# Mutating a nanobody against the HTLV-1 RNase H domain

Our target was the RNase H domain of the Gag-Pro-Pol polyprotein from human T-cell leukemia virus 1. The site on it combined a largely hydrophobic helical surface with the edge of a neighbouring strand.

Here is the target sequence: INTAPCLFSDGSTSRAAYILWDKQILSQRSFPLPPPHKSAQRAELLGLLHGLSSARSWRCLNIFLDSKYLYHYLRTLALGTFQGRSSQAPFQALLPRLLSRKVVYLHHVRSHTNLPDPISRLNALTDALLITPVL

And here is the starting binder, a nanobody of 122 residues: EVQLVESGGGLVQPGGSLRLSCAASGFTFSDYNFGWFRQAPGQEREFVALIRSIGDSTDYEDSAKGRFTISRDNAKNTVYLQMNSLKPEDTGVYFCAAFILDSEGNLIKSYWGQGTQVTVSS

In silico complex, binder last:
């Protein structure tokens, strides 16, 4: 049974977001992408990177990713270069933050499902943070 | 009990070379991916080099390319980092890490060594 705290990450072409949750929301953030590369996959990676840094003390955690691209990248971490390219700085920064944990559980979740369970609601909230109304 | 023990660090002049070793025990060595990471005082741990269990493919951080070579010897359960043309900015504690994804790909499990000090100064 998996009772570890949860990190949710998501991204759009303009923003990244994450939520830290353990029985309640402990932190949530949204921030604009640094130029020049505006890609939803890179945005979710940056959200994950910032979320992992904020959750530095978590020895075990669940990571929930909206991007199938990033989810598959992490699952193939051991299999070689992602898409045949050299590692980029954000991907290189991810490794020490992931590997400093005792155990990391990876999950892929879809946005916009309207399912009532807590995981689906938190993922939807993370997606909602990508819309920049007020901070 | 899983153990990773780094050795081979020391004091060296700029332009010099060191070979770091990471002796591993307590798990099936050939199934694991290995990396070297360094940490300077007051800094976060940074990626240096990675060698994968499948195909022994490698990746390096930009400043290490052409100067450092990661390798593994499955018969000796040891990972190496050959560091040539060392620079003062290479100074730090170097850590060996081992990691594996389970067969389902949903779990990342990792272990770290205690680190070995590398100091590059004239």
């Amino acid at each position: 049974i998996n009772t570890a705290p949860c990190l949710f990450s998501d991204g759009s072409t303009s923003r990244a977001a994450y939520i830290l949750w353990d029985k309640q929301i402990l932190s949530q953030r949204s921030f604009p992408l640094p130029p020049p590369h505006k890609s939803a996959q890179r945005a979710e990676l940056l959200g994950l990177l910032h979320g992992l840094s904020s959750a530095r003390s978590w020895r075990c955690l669940n990571i929930f990713l909206d991007s199938k691209y990033l989810y598959h990248y992490l699952r193939t971490l051991a299999l070689g270069t992602f898409q045949g390219r050299s590692s980029q700085a954000p991907f290189q920064a991810l490794l020490p933050r992931l590997l400093s944990r005792k155990v990391v559980y990876l999950h892929h979740v879809r946005s916009h499902t309207n399912l009532p369970d807590p995981i689906s609601r938190l993922n939807a909230l993370t997606d909602a943070l990508l819309i920049t109304p007020v901070l | 009990e899983v153990q990773l023990v780094e050795s081979g660090g020391g004091l060296v002049q700029p332009g010099g070379s060191l070979r770091l070793s990471c002796a591993a025990s307590g798990f099936t060595f050939s199934d694991y991916n290995f990396g070297w990471f360094r940490q300077a005082p007051g800094q976060e741990r940074e990626f240096v080099a990675l060698i994968r269990s499948i195909g022994d493919s490698t990746d390096y951080e930009d400043s290490a390319k052409g100067r450092f070579t990661i390798s593994r010897d499955n018969a000796k359960n040891t990972v190496y980092l050959q560091m040539n043309s060392l620079k003062p900015e290479d100074t730090g504690v170097y850590f060996c890490a081992a990691f594996i994804l389970d067969s389902e790909g949903n779990l990342i499990k990792s272990y770290w060594g205690q680190g070995t000090q590398v100091t590059v100064s004239s």

Every structure was computed, and every verdict on binding was drawn from those models, with nothing measured. Numbering runs sequentially along each chain, without an antibody scheme.

At the start, the binder's framework residues F37, F47 and W112 covered the target helix bearing Q92, L95, P96 and L99. CDR3 reached from the target's R75 and A78 to its strand, V103 to L106. Each round mutated the best design so far, which we'll call the parent.

## Round 1: N106L

We began with N106L in CDR3. The asparagine hydrogen-bonded to target Y71, while its backbone paired with target L106. Checked in silico, the mutation looked like a probable downgrade.

The backbone pairing survived, but the bond to target Y71 disappeared. Leucine has no polar side-chain group, which may explain the cost.

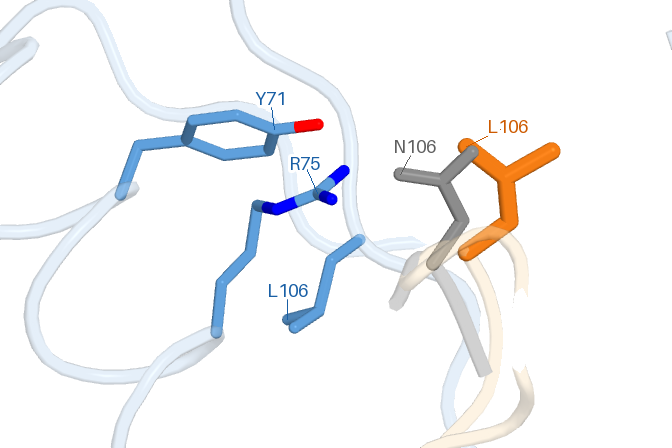
N106L, with the old side chain in gray, the new one in orange, and target Y71, R75 and L106 in blue. In every panel, a dashed line is a polar contact in that particular model; the text counts only contacts that most of the models share.

## Round 2: K109P

K109P replaced a CDR3 lysine that only grazed target K102. For predicted binding, it probably made the design inferior to the parent.

Proline brushed target K102 and V103, the pose shifted, and binder N106 lost its hydrogen bonds. Proline restricts the backbone, so it may have disturbed the loop's alignment with the target strand.

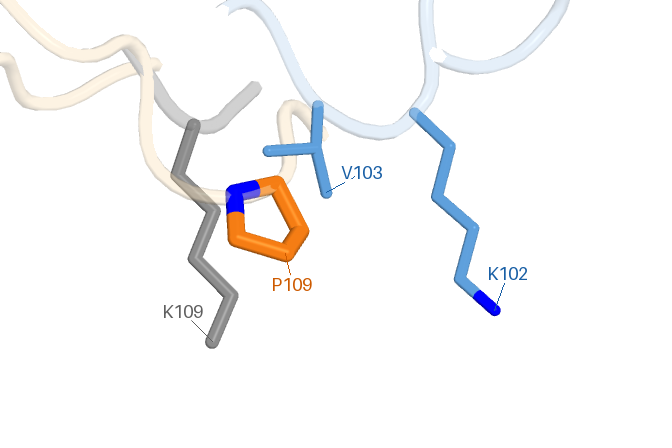
K109P beside target K102 and V103.

## Round 3: I108Y

Next came I108Y. This CDR3 isoleucine paired its backbone with target V104 and rested against target L106. The variant was predicted to be a weaker binder than the parent.

The model could not place it reliably, so there were no new contacts to trust. Perhaps tyrosine was too bulky for the space beside the strand.

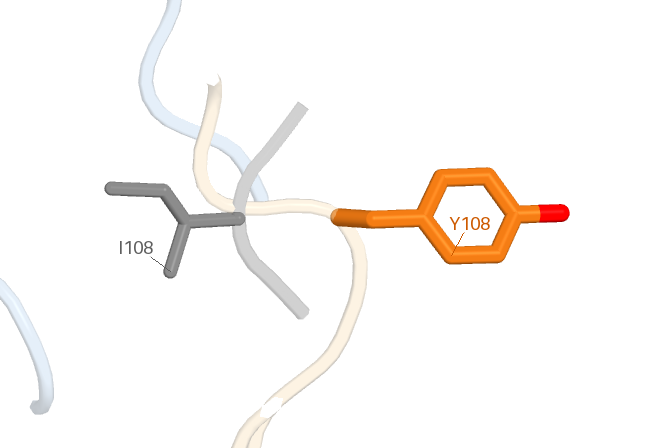
I108Y, with the old binder laid onto the new pose and no target residue near enough to draw.

## Round 4: D59Y/I108F

D59Y/I108F changed that same isoleucine, along with a CDR2 aspartate that skimmed target S87. In silico, the pair looked like a downgrade.

Again no dependable pose emerged. We can't separate the mutations, although both aromatic replacements at binder position 108 fit the idea of limited room.

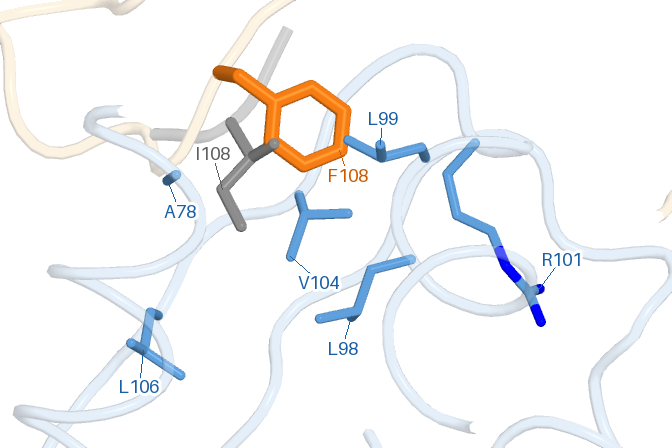
I108F among target A78, L98, L99, R101, V104 and L106.

## Round 5: N33Y/R52I

With N33Y/R52I we moved to CDR1, where N33 lightly touched target A78, and CDR2, where R52 lay against target G80. In modelled binding, the result was far inferior to the parent.

Its placement was uncertain, so contacts can't explain the drop. Added bulk at one position or the loss of a long polar side chain at the other could have been responsible.

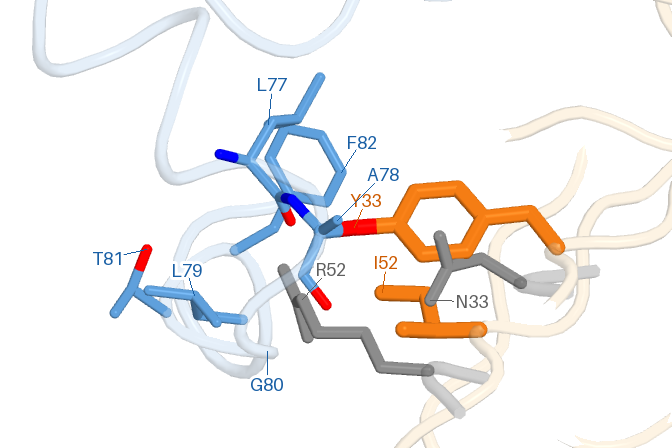
N33Y/R52I beside the target stretch from L77 to F82.

## Round 6: I100L/S110A

Back in CDR3, I100L/S110A changed an isoleucine with no steady contact and a serine that leaned on target L99 and hydrogen-bonded to the backbone of target L99 and R101. The variant's predicted binding was about the same as the parent's, and the starting design stayed in place.

Alanine only brushed those residues, and in a shifted pose binder N106 lost its hydrogen bonds. New ones, from binder K65 to target S87 and binder S103 to target R75, may have compensated.

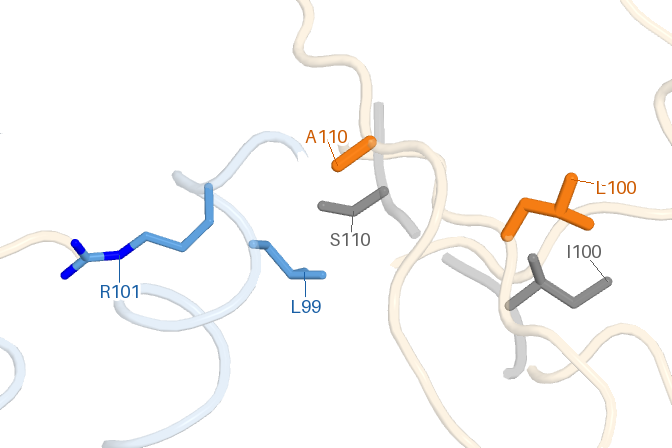
I100L/S110A with target L99 and R101.

## Round 7: I100T/L107Y

I100T/L107Y changed the same isoleucine and a CDR3 leucine lying on target V103 and Y105. Checked in silico, this looked like an upgrade, and it became the parent.

The tyrosine kept the leucine's partners, and the threonine just reached target A78. Binder I54 also gained contact with target G80, and binder I108 with target A78. A broad ring may have suited the strand's surface, but neither mutation can take the credit alone.

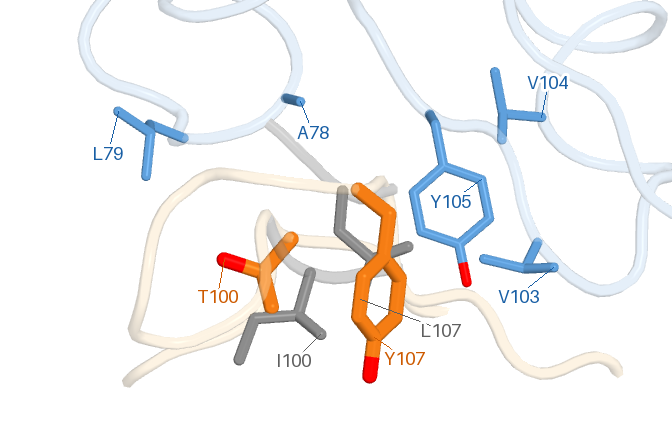
I100T/L107Y with target A78, L79, V103, V104 and Y105.

## Round 8: F99I

Now consider F99I. This CDR3 phenylalanine touched both A78 and L99 of the target. The variant was predicted to be a far weaker binder than the parent.

No trustworthy pose remained. Isoleucine is hydrophobic too, so the likely loss was the ring's size and reach, which had let it bridge the target's helices.

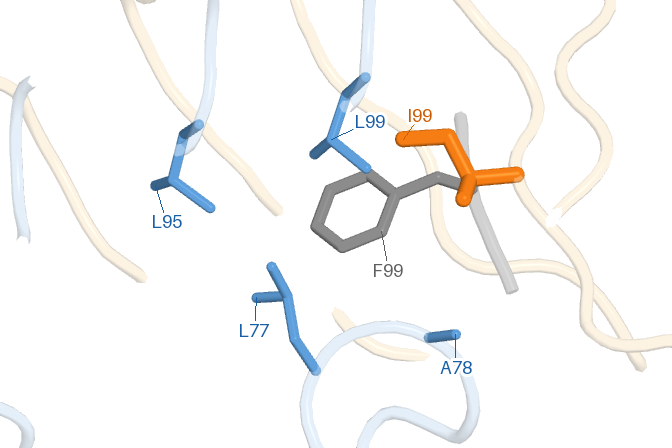
F99I with target L77, A78, L95 and L99.

## Round 9: S103T/Y107P

S103T/Y107P replaced a CDR3 serine without a steady partner and the tyrosine resting on target V103 and Y105. For predicted binding, the pair was probably inferior to the parent.

Proline kept those strand contacts, and threonine grazed target T76. Elsewhere, binder R52 gained a bond to the backbone of target L77, while binder F37 lost target L99. Proline may have strained the loop, though these mixed changes don't settle the cause.

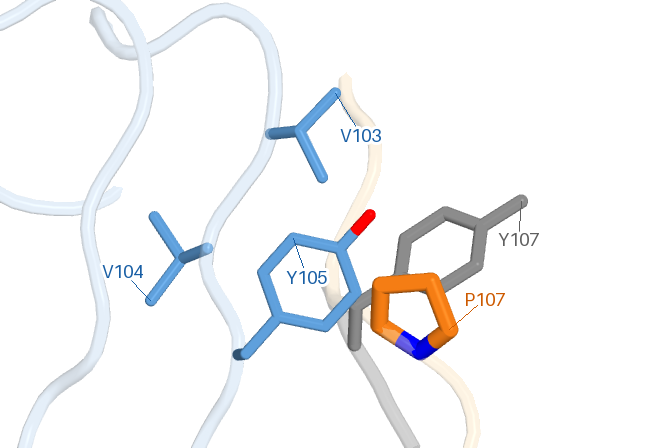
Y107P against target V103, V104 and Y105.

## Round 10: T100L/L101V

T100L/L101V changed neighbours in CDR3. The threonine had grazed target A78, and the leucine had lain against target R75, A78 and L79. In silico, this looked like an upgrade, and both mutations were carried forward.

Binder L100 made no steady contact, and V101 touched only target A78. Binder N33 and R52 now settled against that alanine too, and R52 bonded to the backbone of target L77. The smaller valine may have let them fit differently, although its effect wasn't isolated.

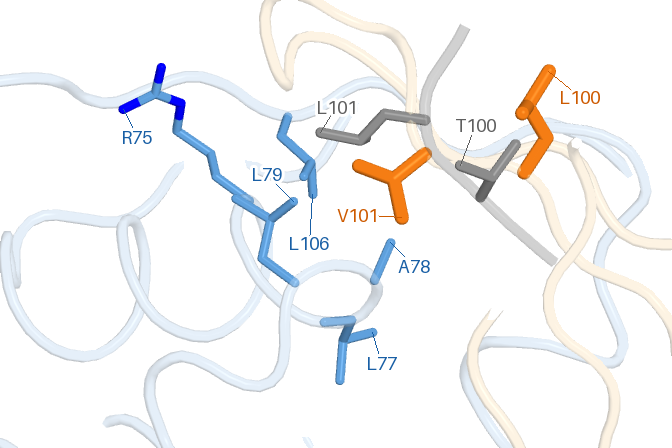
T100L/L101V with target R75, L77, A78, L79 and L106.

## Round 11: G55D/Y107L

G55D/Y107L changed a CDR2 glycine with no lasting contact and the tyrosine on target V103 and Y105. The variant was computed to be a weaker binder than the parent.

Aspartate met target G80, and the pose shifted. Binder L107 lay against target L99 and V104, taking over the backbone pairing with V104 from binder I108, while binder N106 lost its own pairing. Binder R52 also came near target R85, so repulsion between positive charges may have contributed.

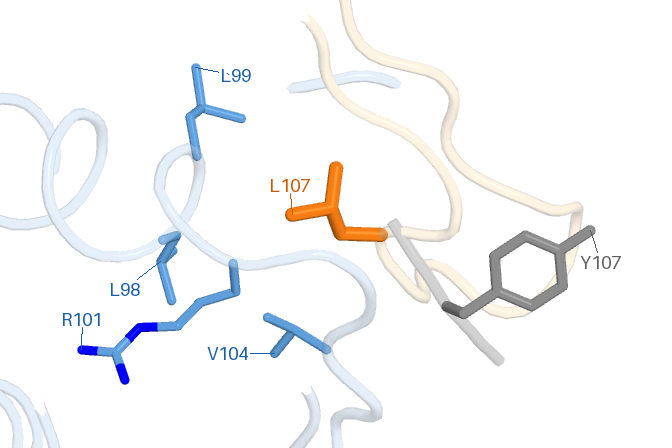
Y107L, with the old binder laid onto the new pose, near target L98, L99, R101 and V104.

## Round 12: V101L/S103T

V101L/S103T replaced the valine on target A78 and the serine that lacked a steady partner. In modelled binding, it left the design inferior to the parent.

Leucine touched target R75, A78 and L79 and made a backbone bond with A78, while threonine brushed target L79. Binder R52, however, traded its bond to the backbone of target L77 for one to target Q83. That rearrangement may have outweighed the leucine's added contacts.

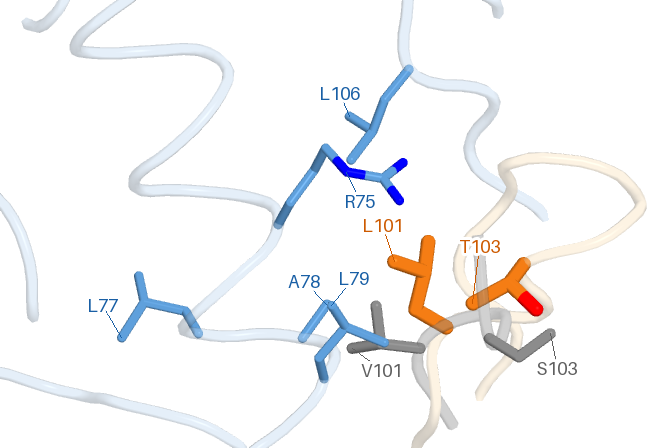
V101L/S103T with target R75, L77, A78, L79 and L106.

## Round 13: V101L/Y107L

V101L/Y107L put leucines in place of the valine on target A78 and the tyrosine on target V103 and Y105. Predicted binding was about the same as the parent's, so the parent stayed.

Binder L101 still touched target A78. The pose shifted, with binder L107 again pairing with target V104, and binder R52 bonded to the backbone of target G80. Each mutation had appeared in a losing pair, so their effects presumably depended on context, or their earlier partners carried the cost.

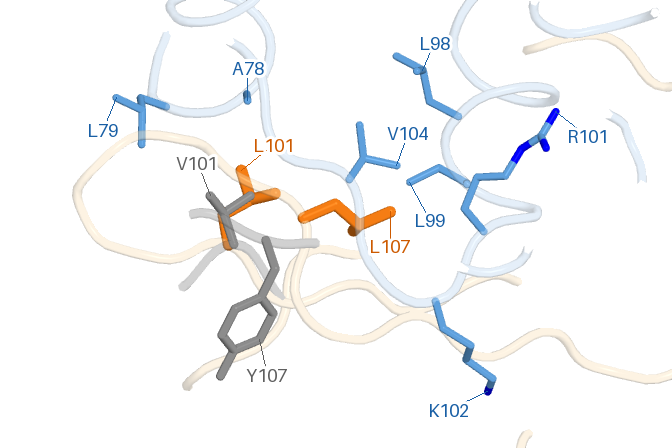
V101L/Y107L, with the old binder laid onto the new pose, near target A78, L79, L99 and V104.

## Round 14: V101Q

V101Q changed only the valine resting on target A78. Checked in silico, it looked like an upgrade, and it became the parent.

Glutamine kept that contact and hydrogen-bonded to the backbone of target L74, R75, L77 and A78. Near a helix's end, backbone carbonyls often lack partners, so the amide plausibly capped this helix. That apparently outweighed the contacts lost between binder Y107 and target V103, and between binder I108 and target L106.

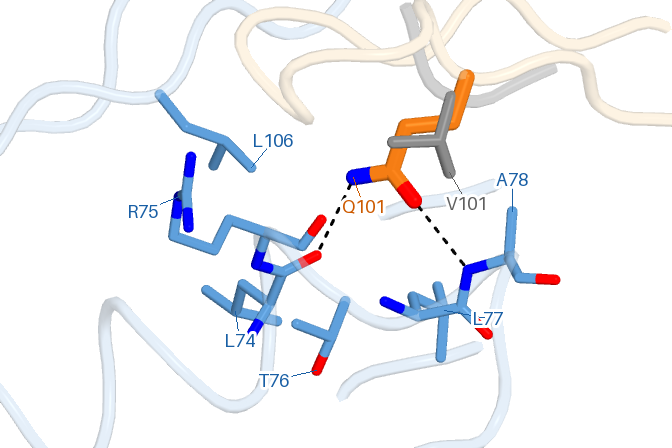
V101Q with target L74 through A78, and L106.

## Round 15: R52Y/Q101P

R52Y/Q101P replaced that glutamine and the CDR2 arginine, which bonded to the backbone of target L77 and lay along target A78, L79 and G80. The variant was predicted to be a far weaker binder than the parent.

The pose shifted. Tyrosine lay against target F82 and Q83, bonding to the backbone of F82, and proline touched target G80. Binder F99 lost target A78, and binder Y60 lost its bond to target Q92. Giving up the hydrogen bonds at the helix end probably mattered, though we can't divide the blame.

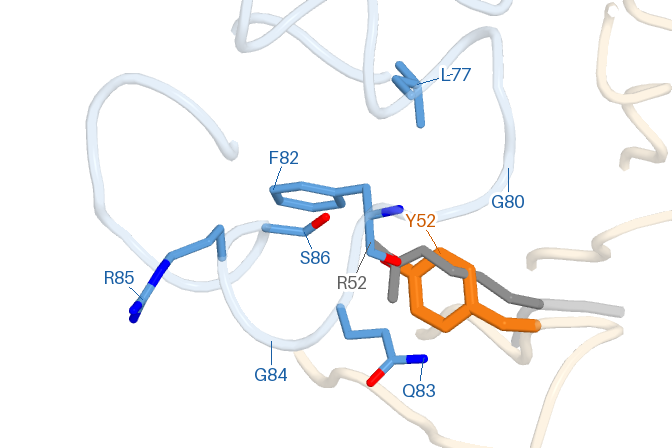
R52Y with target L77, G80 and F82 through S86.

## The resulting design: I100L/L101Q/L107Y

The best design came from round 14. It differed from the start by I100L/L101Q/L107Y and was predicted to bind far better, with a confidently modelled interface.

Here is its sequence: EVQLVESGGGLVQPGGSLRLSCAASGFTFSDYNFGWFRQAPGQEREFVALIRSIGDSTDYEDSAKGRFTISRDNAKNTVYLQMNSLKPEDTGVYFCAAFLQDSEGNYIKSYWGQGTQVTVSS

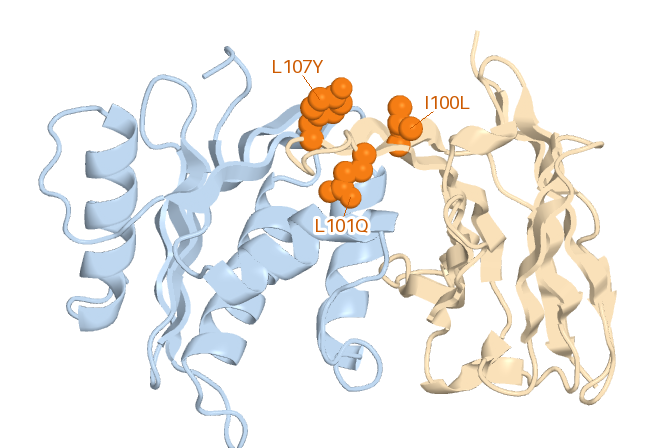
The whole final complex, with the target in pale blue, the binder in pale orange and the I100L/L101Q/L107Y side chains as orange spheres.

## What this target wants from a binder

So what did the predictions favor? First, they favored aromatic cover around target L95 and L99, supplied by binder F37, F47, F99 and W112. Of these, only F99 was mutated, and isoleucine was a poor substitute. Binder E44 added a salt bridge to target R56, also untested.

Second, they favored long hydrogen-bond donors at the helix end around target L77 and A78. Glutamine at binder position 101 had the cleanest support. Arginine at 52 looked worth keeping, though it was only ever replaced alongside another mutation.

Third, they favored a CDR3 whose backbone paired along the target strand, through binder N106, I108 and S110. Asparagine probably suited position 106 better than leucine, and isoleucine suited 108. Tyrosine at 107 covered target Y105 but wasn't indispensable, and L100 made no steady contact.

The predictions argued against aromatic rings at binder position 108 and, less cleanly, against prolines at 101, 107 and 109. They also gave no automatic reward for extra contacts, so judge each new side chain by what happens to its neighbours' contacts as well as its own.